Researcher: The target is a WD_REPEATS_REGION domain-containing protein from Schistosoma, possibly one domain of it.
Target sequence: MAPLTTTVDQYKLSSLPTDGVTAVRFQPGKAAPQFLVASSWDCTVRIYDVASGSQRLFYQHSTPVLDTAFSDTVHVVSGSLDGELKLFDCNTNQSKFCTIE
Starting nanobody (VHH), numbered sequentially along the chain: QVQLVESGGGLVQAGGTLKLSCAASGSDVSRLIMAWYRQAPGKQRELVASINEGGVTQYADSVKGRFTISKDNAENTLYLRMNSLKPEDTAVYYCKADELRYYRMIPYWGQGTQVTVSS

Predicted complex (target, then binder):
Amino acid sequence: MAPLTTTVDQYKLSSLPTDGVTAVRFQPGKAAPQFLVASSWDCTVRIYDVASGSQRLFYQHSTPVLDTAFSDTVHVVSGSLDGELKLFDCNTNQSKFCTIE
Amino acid sequence: QVQLVESGGGLVQAGGTLKLSCAASGSDVSRLIMAWYRQAPGKQRELVASINEGGVTQYADSVKGRFTISKDNAENTLYLRMNSLKPEDTAVYYCKADELRYYRMIPYWGQGTQVTVSS
């Protein structure tokens, strides 16, 4: 399958969220980021490969996810409607509840 | 309301293969985010593998290349095929489904099935 690396101003993503998208963020620290993250009212956080448009990773909260961002190139933070905070490690596919101090 | 019934566990020699099944009712597996978790005695329950509504799969590092999660929409069943089993894989394996209802992700758990891997 050919990658989405040709000269277009839009990328078509696969496995889209099933409700409104609340945030979209590119992976930081690179001129050409490899990943982006999206949060949604469908209670999911989804990580897409920018070049192919394919969903690579996902995790969920118990309620709608209101915001998400990369905290570095391989970690994603997200917060949901009921106040739940998660840190997700893209390398291990593990999330854990966060405490902010 | 979603109900989940696991089967296929048992005793197997190291290096062996098992296939776990999780029969779902009350919703279509094609609309659910589903997963297998396991819990060994004295340890916390841990994620083994997950599969979302679009078929995207994820695996714990400890099982990558050995385990395969899949759904069969016609049978409304989630599977875990476990190859190259190790004694460290000994645990109760649980099926989980997450259903989106009224802006809440509602979790459902099966009762679990025991997998014992002897050396």
Every structure and binding outcome here is computed, and no experiment stands behind any of them. The first mutant is I106V, a swap near the end of CDR3 that trims one aliphatic side chain to a slightly smaller one. How does it fare?

Modeller: I106V is expected to be a much weaker binder than the parent, which stays as it is. In the parent, I106 has no steady contact with the target, and with V106 the model finds no placement it can trust. The contacts don't explain so large a drop from so small a change. I106 may matter to the binder's own loop, but that is only a guess.

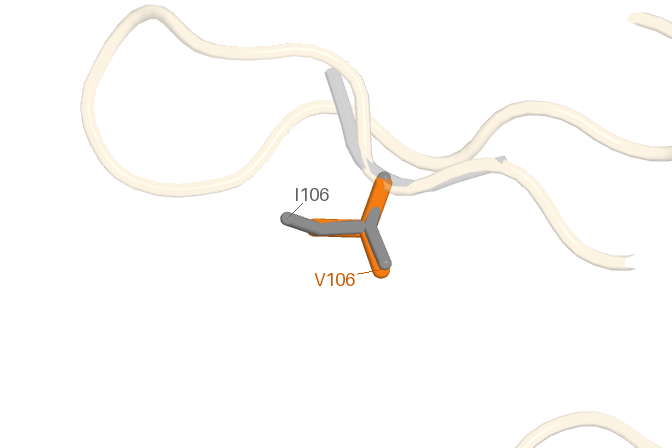
I106V laid onto the parent's pose, with the old side chain in gray and the new one in orange; no target residue, which would be blue, is close enough to be drawn. Only one of the repeated predictions is pictured each time, with dashes for its possible hydrogen bonds; the text goes by what most predictions agree on, which may be fewer bonds.

Researcher: Next is Y103R, further back in CDR3. The swap replaces an aromatic ring with a long, positively charged chain. What happens?

Modeller: It is predicted to boost binding by a large margin, so R103 is carried forward into the parent. Y103 lies against the target's W41 and P64. R103 keeps both of those contacts and adds a salt bridge with the target's D19. The likely reason is charge: an acidic residue sits within reach, and tyrosine has no charge to offer it. Elsewhere, the binder's V56 gains contact with the target's R56, and the binder's E53 no longer sits close to D42, a target residue of the same negative charge.

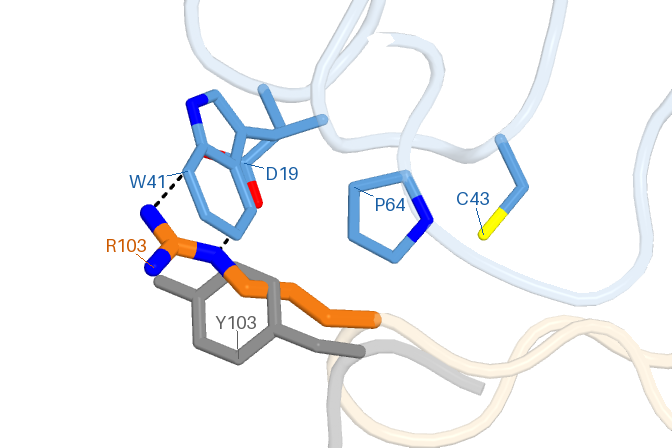
Y103R beside the target's D19, W41, C43 and P64.

Researcher: The next mutant has two swaps, V56A/L100I. V56A shortens a hydrophobic side chain in CDR2, and L100I exchanges one branched aliphatic for another in CDR3. Does the parent change?

Modeller: No. Predicted affinity is much lower for the pair. V56 touches the target's Q55, R56 and F58, while A56 keeps only Q55. I100 still meets D42, as L100 does, and also reaches C43. The binder's S50 picks up a contact with F58 too. The loss of hydrophobic surface at position 56 may contribute, but the swaps come together, so neither can be blamed alone.

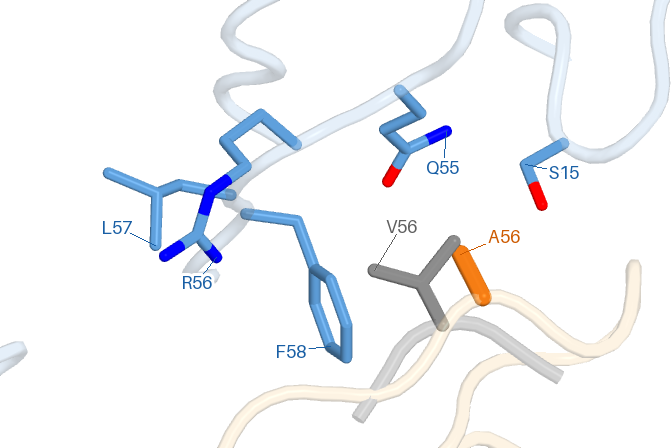
V56A, one of the two swaps, near the target's S15, Q55, R56, L57 and F58.

Researcher: Now R104N, right beside R103 in CDR3. A long, charged side chain becomes a short, neutral, polar one. What is the prediction?

Modeller: R104N is predicted to be very harmful, and R104 stays. That is hard to read from the interface, because R104 only grazes the target's C43 and S62. With N104, the model no longer gives a dependable pose. The contacts don't say why this arginine matters so much.

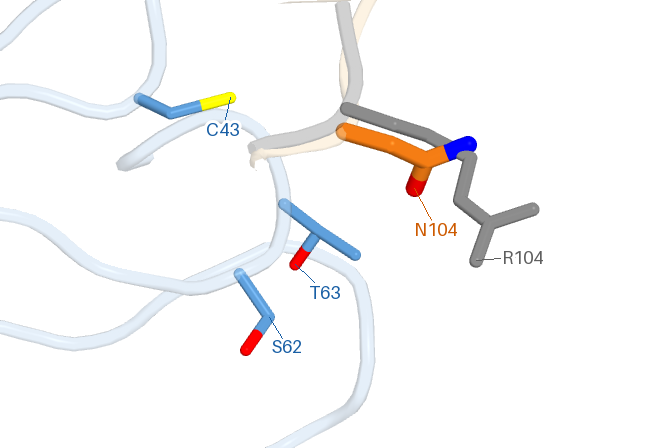
R104N laid onto the parent's pose, near the target's C43, S62 and T63.

Researcher: Another double follows: Q58I/D98L. Q58 is at the far end of CDR2 and D98 is early in CDR3. Both swaps replace a polar or charged side chain with a greasy one. How does the mutant compare?

Modeller: It is expected to be a far weaker binder, and the parent holds. Q58 lies along the target's L57, F58 and N93, and its side chain hydrogen-bonds to the backbone of F58. D98 hydrogen-bonds to the target's Q60. With I58 and L98 there is no reliable pose in which to look for replacements. Neither aliphatic side chain can form such hydrogen bonds, which plausibly hurts, though the pair doesn't show which swap costs more.

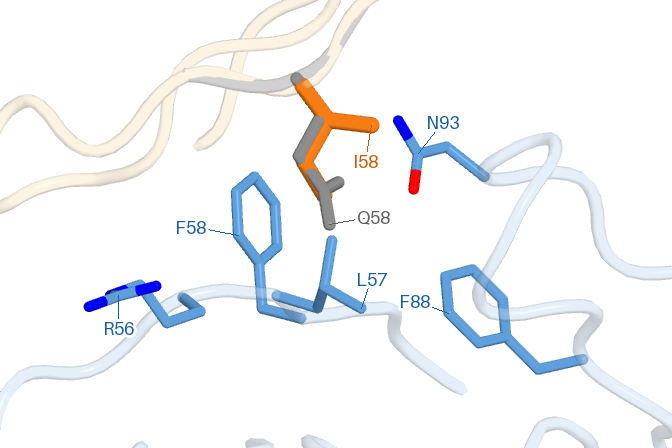
Q58I, one of the two swaps, laid onto the parent's pose near the target's R56, L57, F58, F88 and N93.

Researcher: Take position 58 alone, then, with Q58R. This swap keeps a long polar side chain but adds positive charge. Does that suit the site?

Modeller: Not according to the model: predicted affinity is again much lower, this time from a single swap. Q58 makes the same contacts with L57, F58 and N93 as before, and R58 yields no pose worth trusting. Arginine can hydrogen-bond, so losing that ability can't be the whole story. Its added charge and bulk may be what this spot refuses.

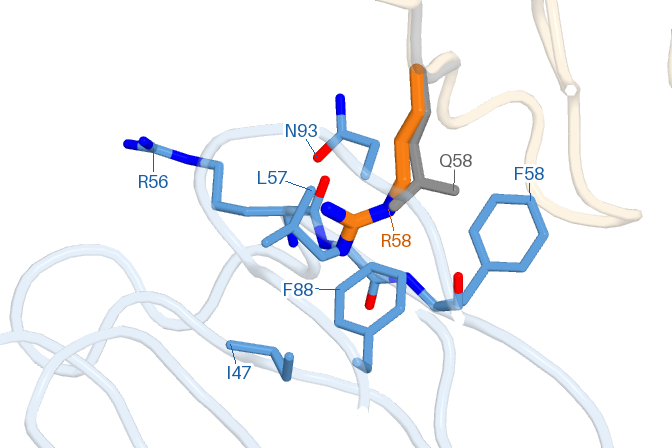
Q58R laid onto the parent's pose, near the target's I47, R56, L57, F58, F88 and N93.

Researcher: Back to position 103, with R103Q. Glutamine is still fairly long and polar, but neutral. Is the charge needed?

Modeller: It seems to be. R103Q is predicted to diminish binding, clearly though not drastically, so R103 stays in the parent. Q103 still rests against the target's W41 and P64, but the salt bridge with D19 is gone, as expected for a side chain without charge. The binder's V56 also loses the target's R56, and the binder's E53 is once more close to the like-charged D42.

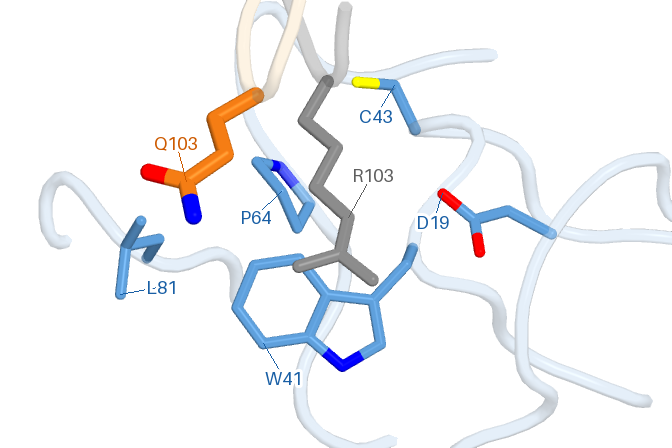
R103Q beside the target's D19, W41, C43, P64 and L81.

Researcher: R104L returns to the neighbouring arginine, this time with a hydrophobic replacement. Does leucine do any better there than asparagine?

Modeller: No, this mutant too is expected to bind much more weakly than the parent. R104 has only marginal contact with C43 and S62 on the target, and L104 leaves the model without a firm pose. Polar N104 and greasy L104 both fail, and what they share is the loss of arginine's charge and length. The target contacts alone still don't account for the size of the effect.

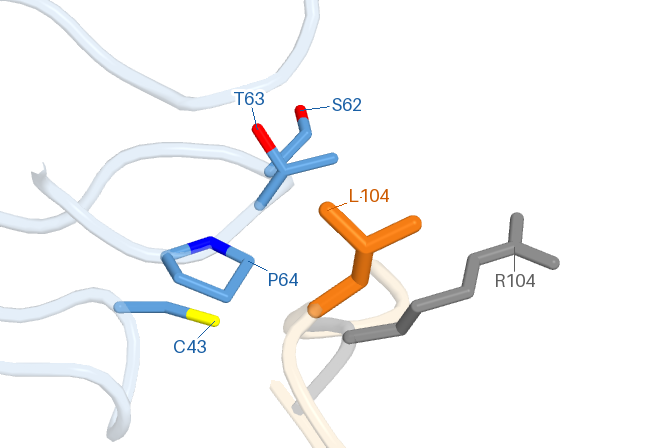
R104L laid onto the parent's pose, near the target's C43, S62, T63 and P64.

Researcher: What about R103G, which removes the whole side chain at 103?

Modeller: That swap is predicted to be harmful, again plainly rather than severely, and the parent is unchanged. G103 gives up the salt bridge with D19 and the contact with W41, leaving only a faint touch on the target's C43, T63 and P64. The binder's V56 loses the target's R56 as well. With no side chain, glycine has nothing to offer either the acidic residue or the aromatic one.

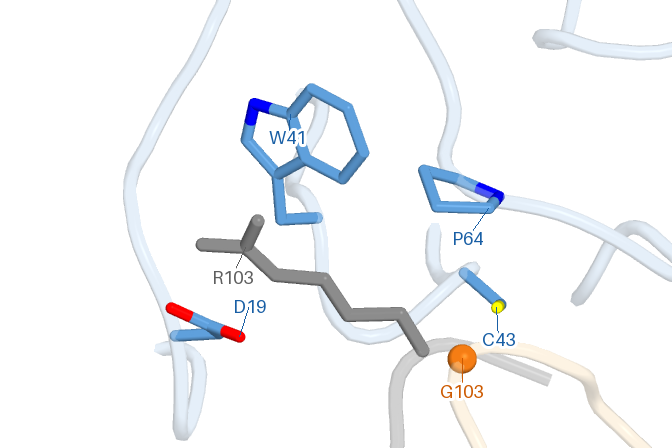
R103G beside the target's D19, W41, C43 and P64.

Researcher: The next mutant is I33Y/R103N. I33Y puts a larger, aromatic side chain in CDR1, while R103N puts a short, neutral one in CDR3. What does the model say?

Modeller: It predicts a much weaker binder, and neither swap is kept. I33 sits against the target's F58 and Q60, and R103 holds D19, W41 and P64; the mutant has no confident placement to compare. Losing the charge at 103 probably contributes, since Q103 and G103 are also predicted to weaken binding. The drop here is larger than with either of those, but whether Y33 or N103 accounts for the excess can't be told.

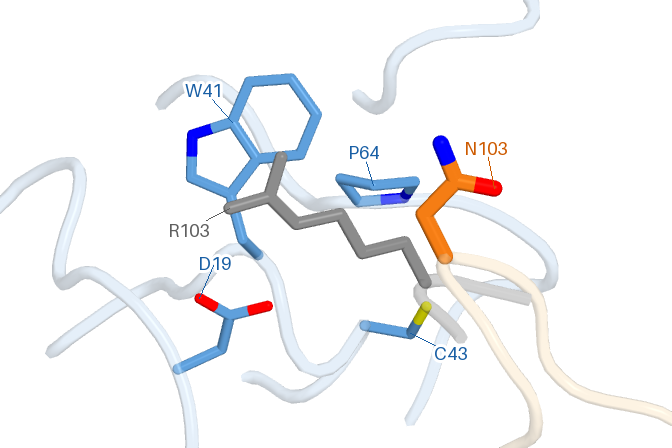
R103N, one of the two swaps, laid onto the parent's pose near the target's D19, W41, C43 and P64.

Researcher: Y59P is next, at the end of CDR2. Proline is rigid, and its backbone is less able to hydrogen-bond. Does the site notice?

Modeller: Hardly. The swap is predicted to be harmless, with affinity about level with the parent, so it isn't carried forward. Y59 makes a hydrogen bond to the target's N93 through its backbone, not its ring. P59 loses that bond and merely brushes N93, while the binder's V56 lets go of the target's R56. The inference is that this backbone bond contributes little.

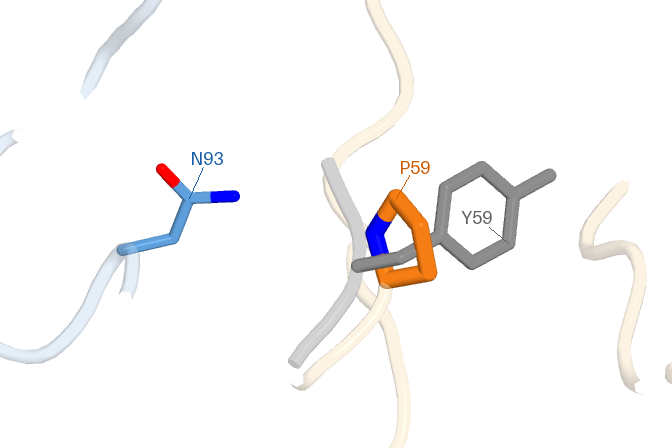
Y59P beside the target's N93.

Researcher: Then N52Y, in the middle of CDR2. A small polar side chain becomes a large aromatic one, with an aromatic target residue nearby. Which way does it go?

Modeller: Sharply down: predicted affinity is much lower, and N52 stays. N52 hydrogen-bonds to the target's Q55 and lies against F58. Y52 keeps F58 but loses the bond to Q55, and the binder's V56 loses its contacts with the target's Q55 and R56. Tyrosine's bulk probably disturbs this part of CDR2, and touching F58 doesn't make up for it.

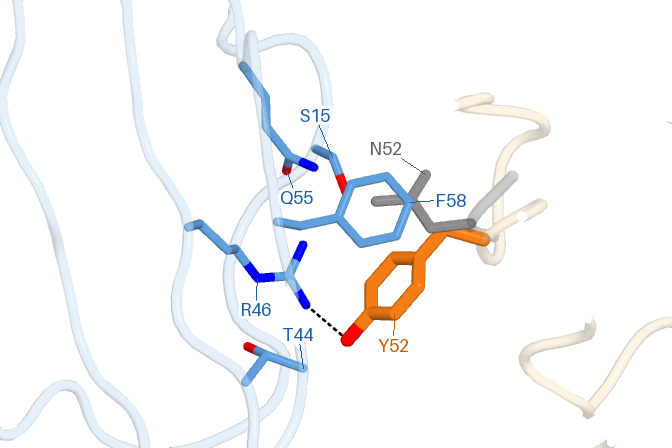
N52Y near the target's S15, T44, R46, Q55 and F58.

Researcher: G54D is also in CDR2. It gives a bare position a short, negatively charged side chain. What does that do?

Modeller: It is expected to make a stronger binder, by a clear margin, and D54 joins R103 in the parent. G54 only skims the target's S15. D54 sits firmly against S15 and forms a salt bridge with the target's R46, so opposite charge is the likely reason. The gain comes even though the binder's V56 loses contact with the target's R56.

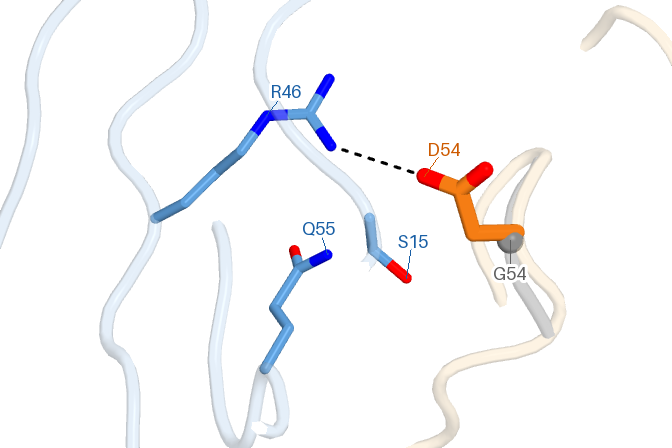
G54D near the target's S15, R46 and Q55.

Researcher: Now a pair at the two ends of CDR2, S50N/Q58S. S50N lengthens a polar side chain, and Q58S shortens one. Is there a net effect?

Modeller: Yes, the pair is predicted to be helpful, again clearly, and both swaps enter the parent. S50 scarcely meets the target's F58, whereas N50 lies against it and hydrogen-bonds to its backbone. That is the bond Q58 made before. S58 gives up L57 and F58 and hydrogen-bonds to N93 instead. The binder's L47 gains contact with N93, while E53 loses its salt bridge with R46. N50 may be taking over the role of Q58, but the two swaps are never separated, so neither gets the credit.

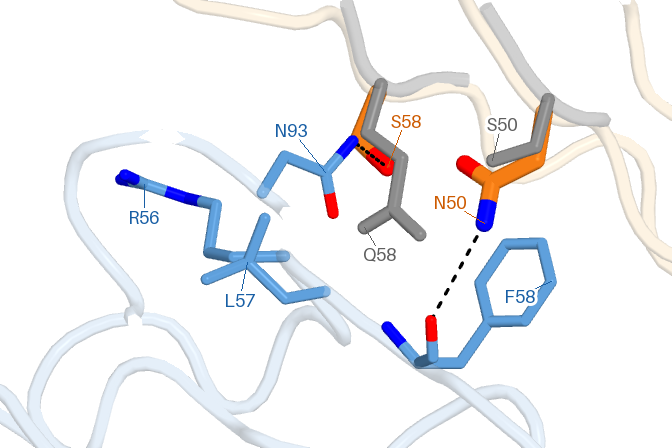
S50N and Q58S near the target's R56, L57, F58 and N93.

Researcher: With serine now at 58, S58K tries a long, positively charged side chain there. Does the new setting make room for it?

Modeller: Apparently not, since S58K is predicted to diminish binding severely. K58 touches N93 and hydrogen-bonds to the backbone of F58, but S58's bond to N93 is lost, and so is N50's bond to F58. The binder's D61 also loses the target's T92. Like R58 earlier, K58 brings length and positive charge, and neither appears welcome here.

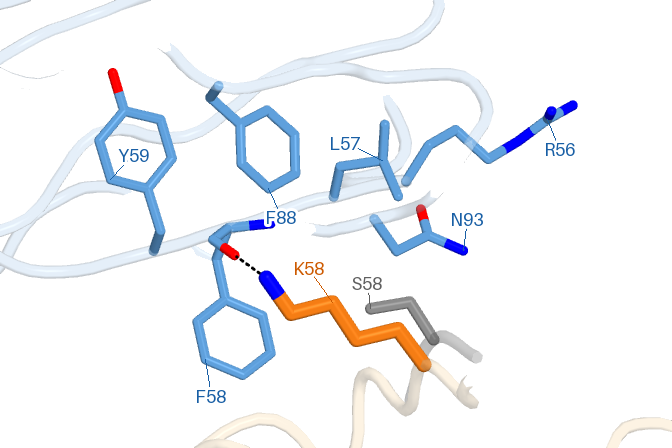
S58K near the target's R56, L57, F58, Y59, F88 and N93.

Researcher: And R104F, which puts an aromatic ring at 104?

Modeller: It is expected to be a much weaker binder, so R104 is kept. The arginine's slight contact with C43 and S62 disappears, F104 finds no steady partner, and the whole pose shifts. The binder's I33 loses Q60, V56 loses F58, and D61 loses T92. Asparagine, leucine and phenylalanine all fail here, yet the direct contacts remain too slight to explain why.

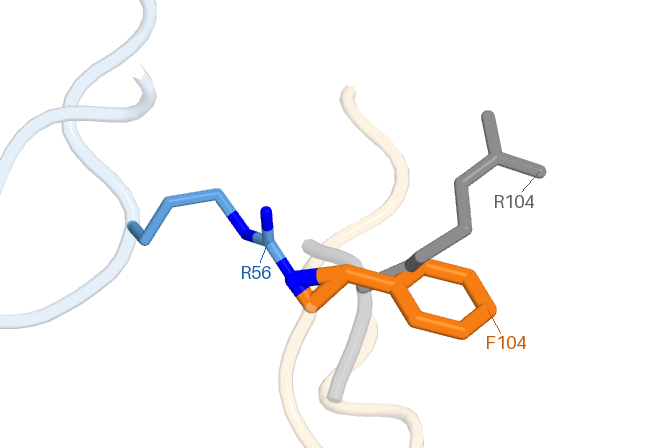
R104F in its own pose with the old binder laid onto it, near the target's R56.

Researcher: Which design comes out on top overall?

Modeller: The parent as it now stands, with Y103R, G54D and S50N/Q58S. It is expected to be a far stronger binder than the starting nanobody.
Final sequence: QVQLVESGGGLVQAGGTLKLSCAASGSDVSRLIMAWYRQAPGKQRELVANINEDGVTSYADSVKGRFTISKDNAENTLYLRMNSLKPEDTAVYYCKADELRYRRMIPYWGQGTQVTVSS

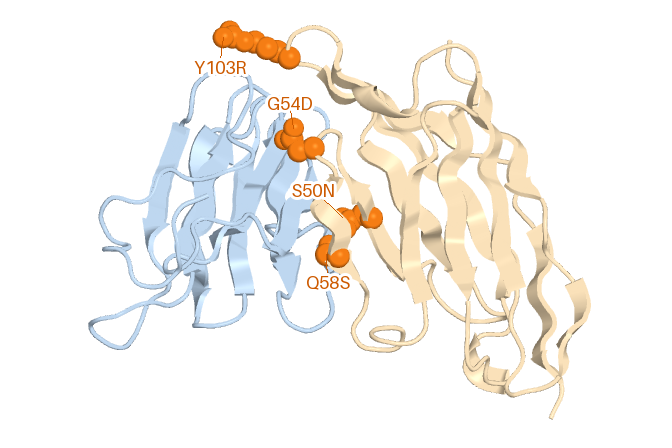
The whole final complex, with the target in pale blue, the binder in pale orange and the side chains that differ from the start as orange spheres.

Researcher: So what does this target want from a binder?

Modeller: The predictions favor charge placed opposite charge at the rim. Position 103 wants arginine, which reaches D19 while lying against W41 and P64; tyrosine, glutamine and glycine are all predicted to be worse. Position 54 favors aspartate near R46 and S15, although their salt bridge is absent from the final model, so its lasting role is less certain.

Around F58, Q55 and N93, CDR2 wants compact polar side chains. N52 should stay, and tyrosine there is best avoided. N50 with S58 is favored as a pair, while arginine or lysine at 58 is not. V56 adds hydrophobic contact with Q55 and F58, and trimming it is risky, though that was tested only alongside L100I.

In CDR3, D98 bonds to Q60, and M105 lies against C43, Q60 and S62. I33 in CDR1 covers F58 and Q60. Those contacts argue for leaving all three alone, but no single swap tests any of them. R104 and I106 are also best left untouched: every replacement tried is predicted to be very harmful, for reasons the contacts don't reveal. Position 59 looks more forgiving, at least toward proline.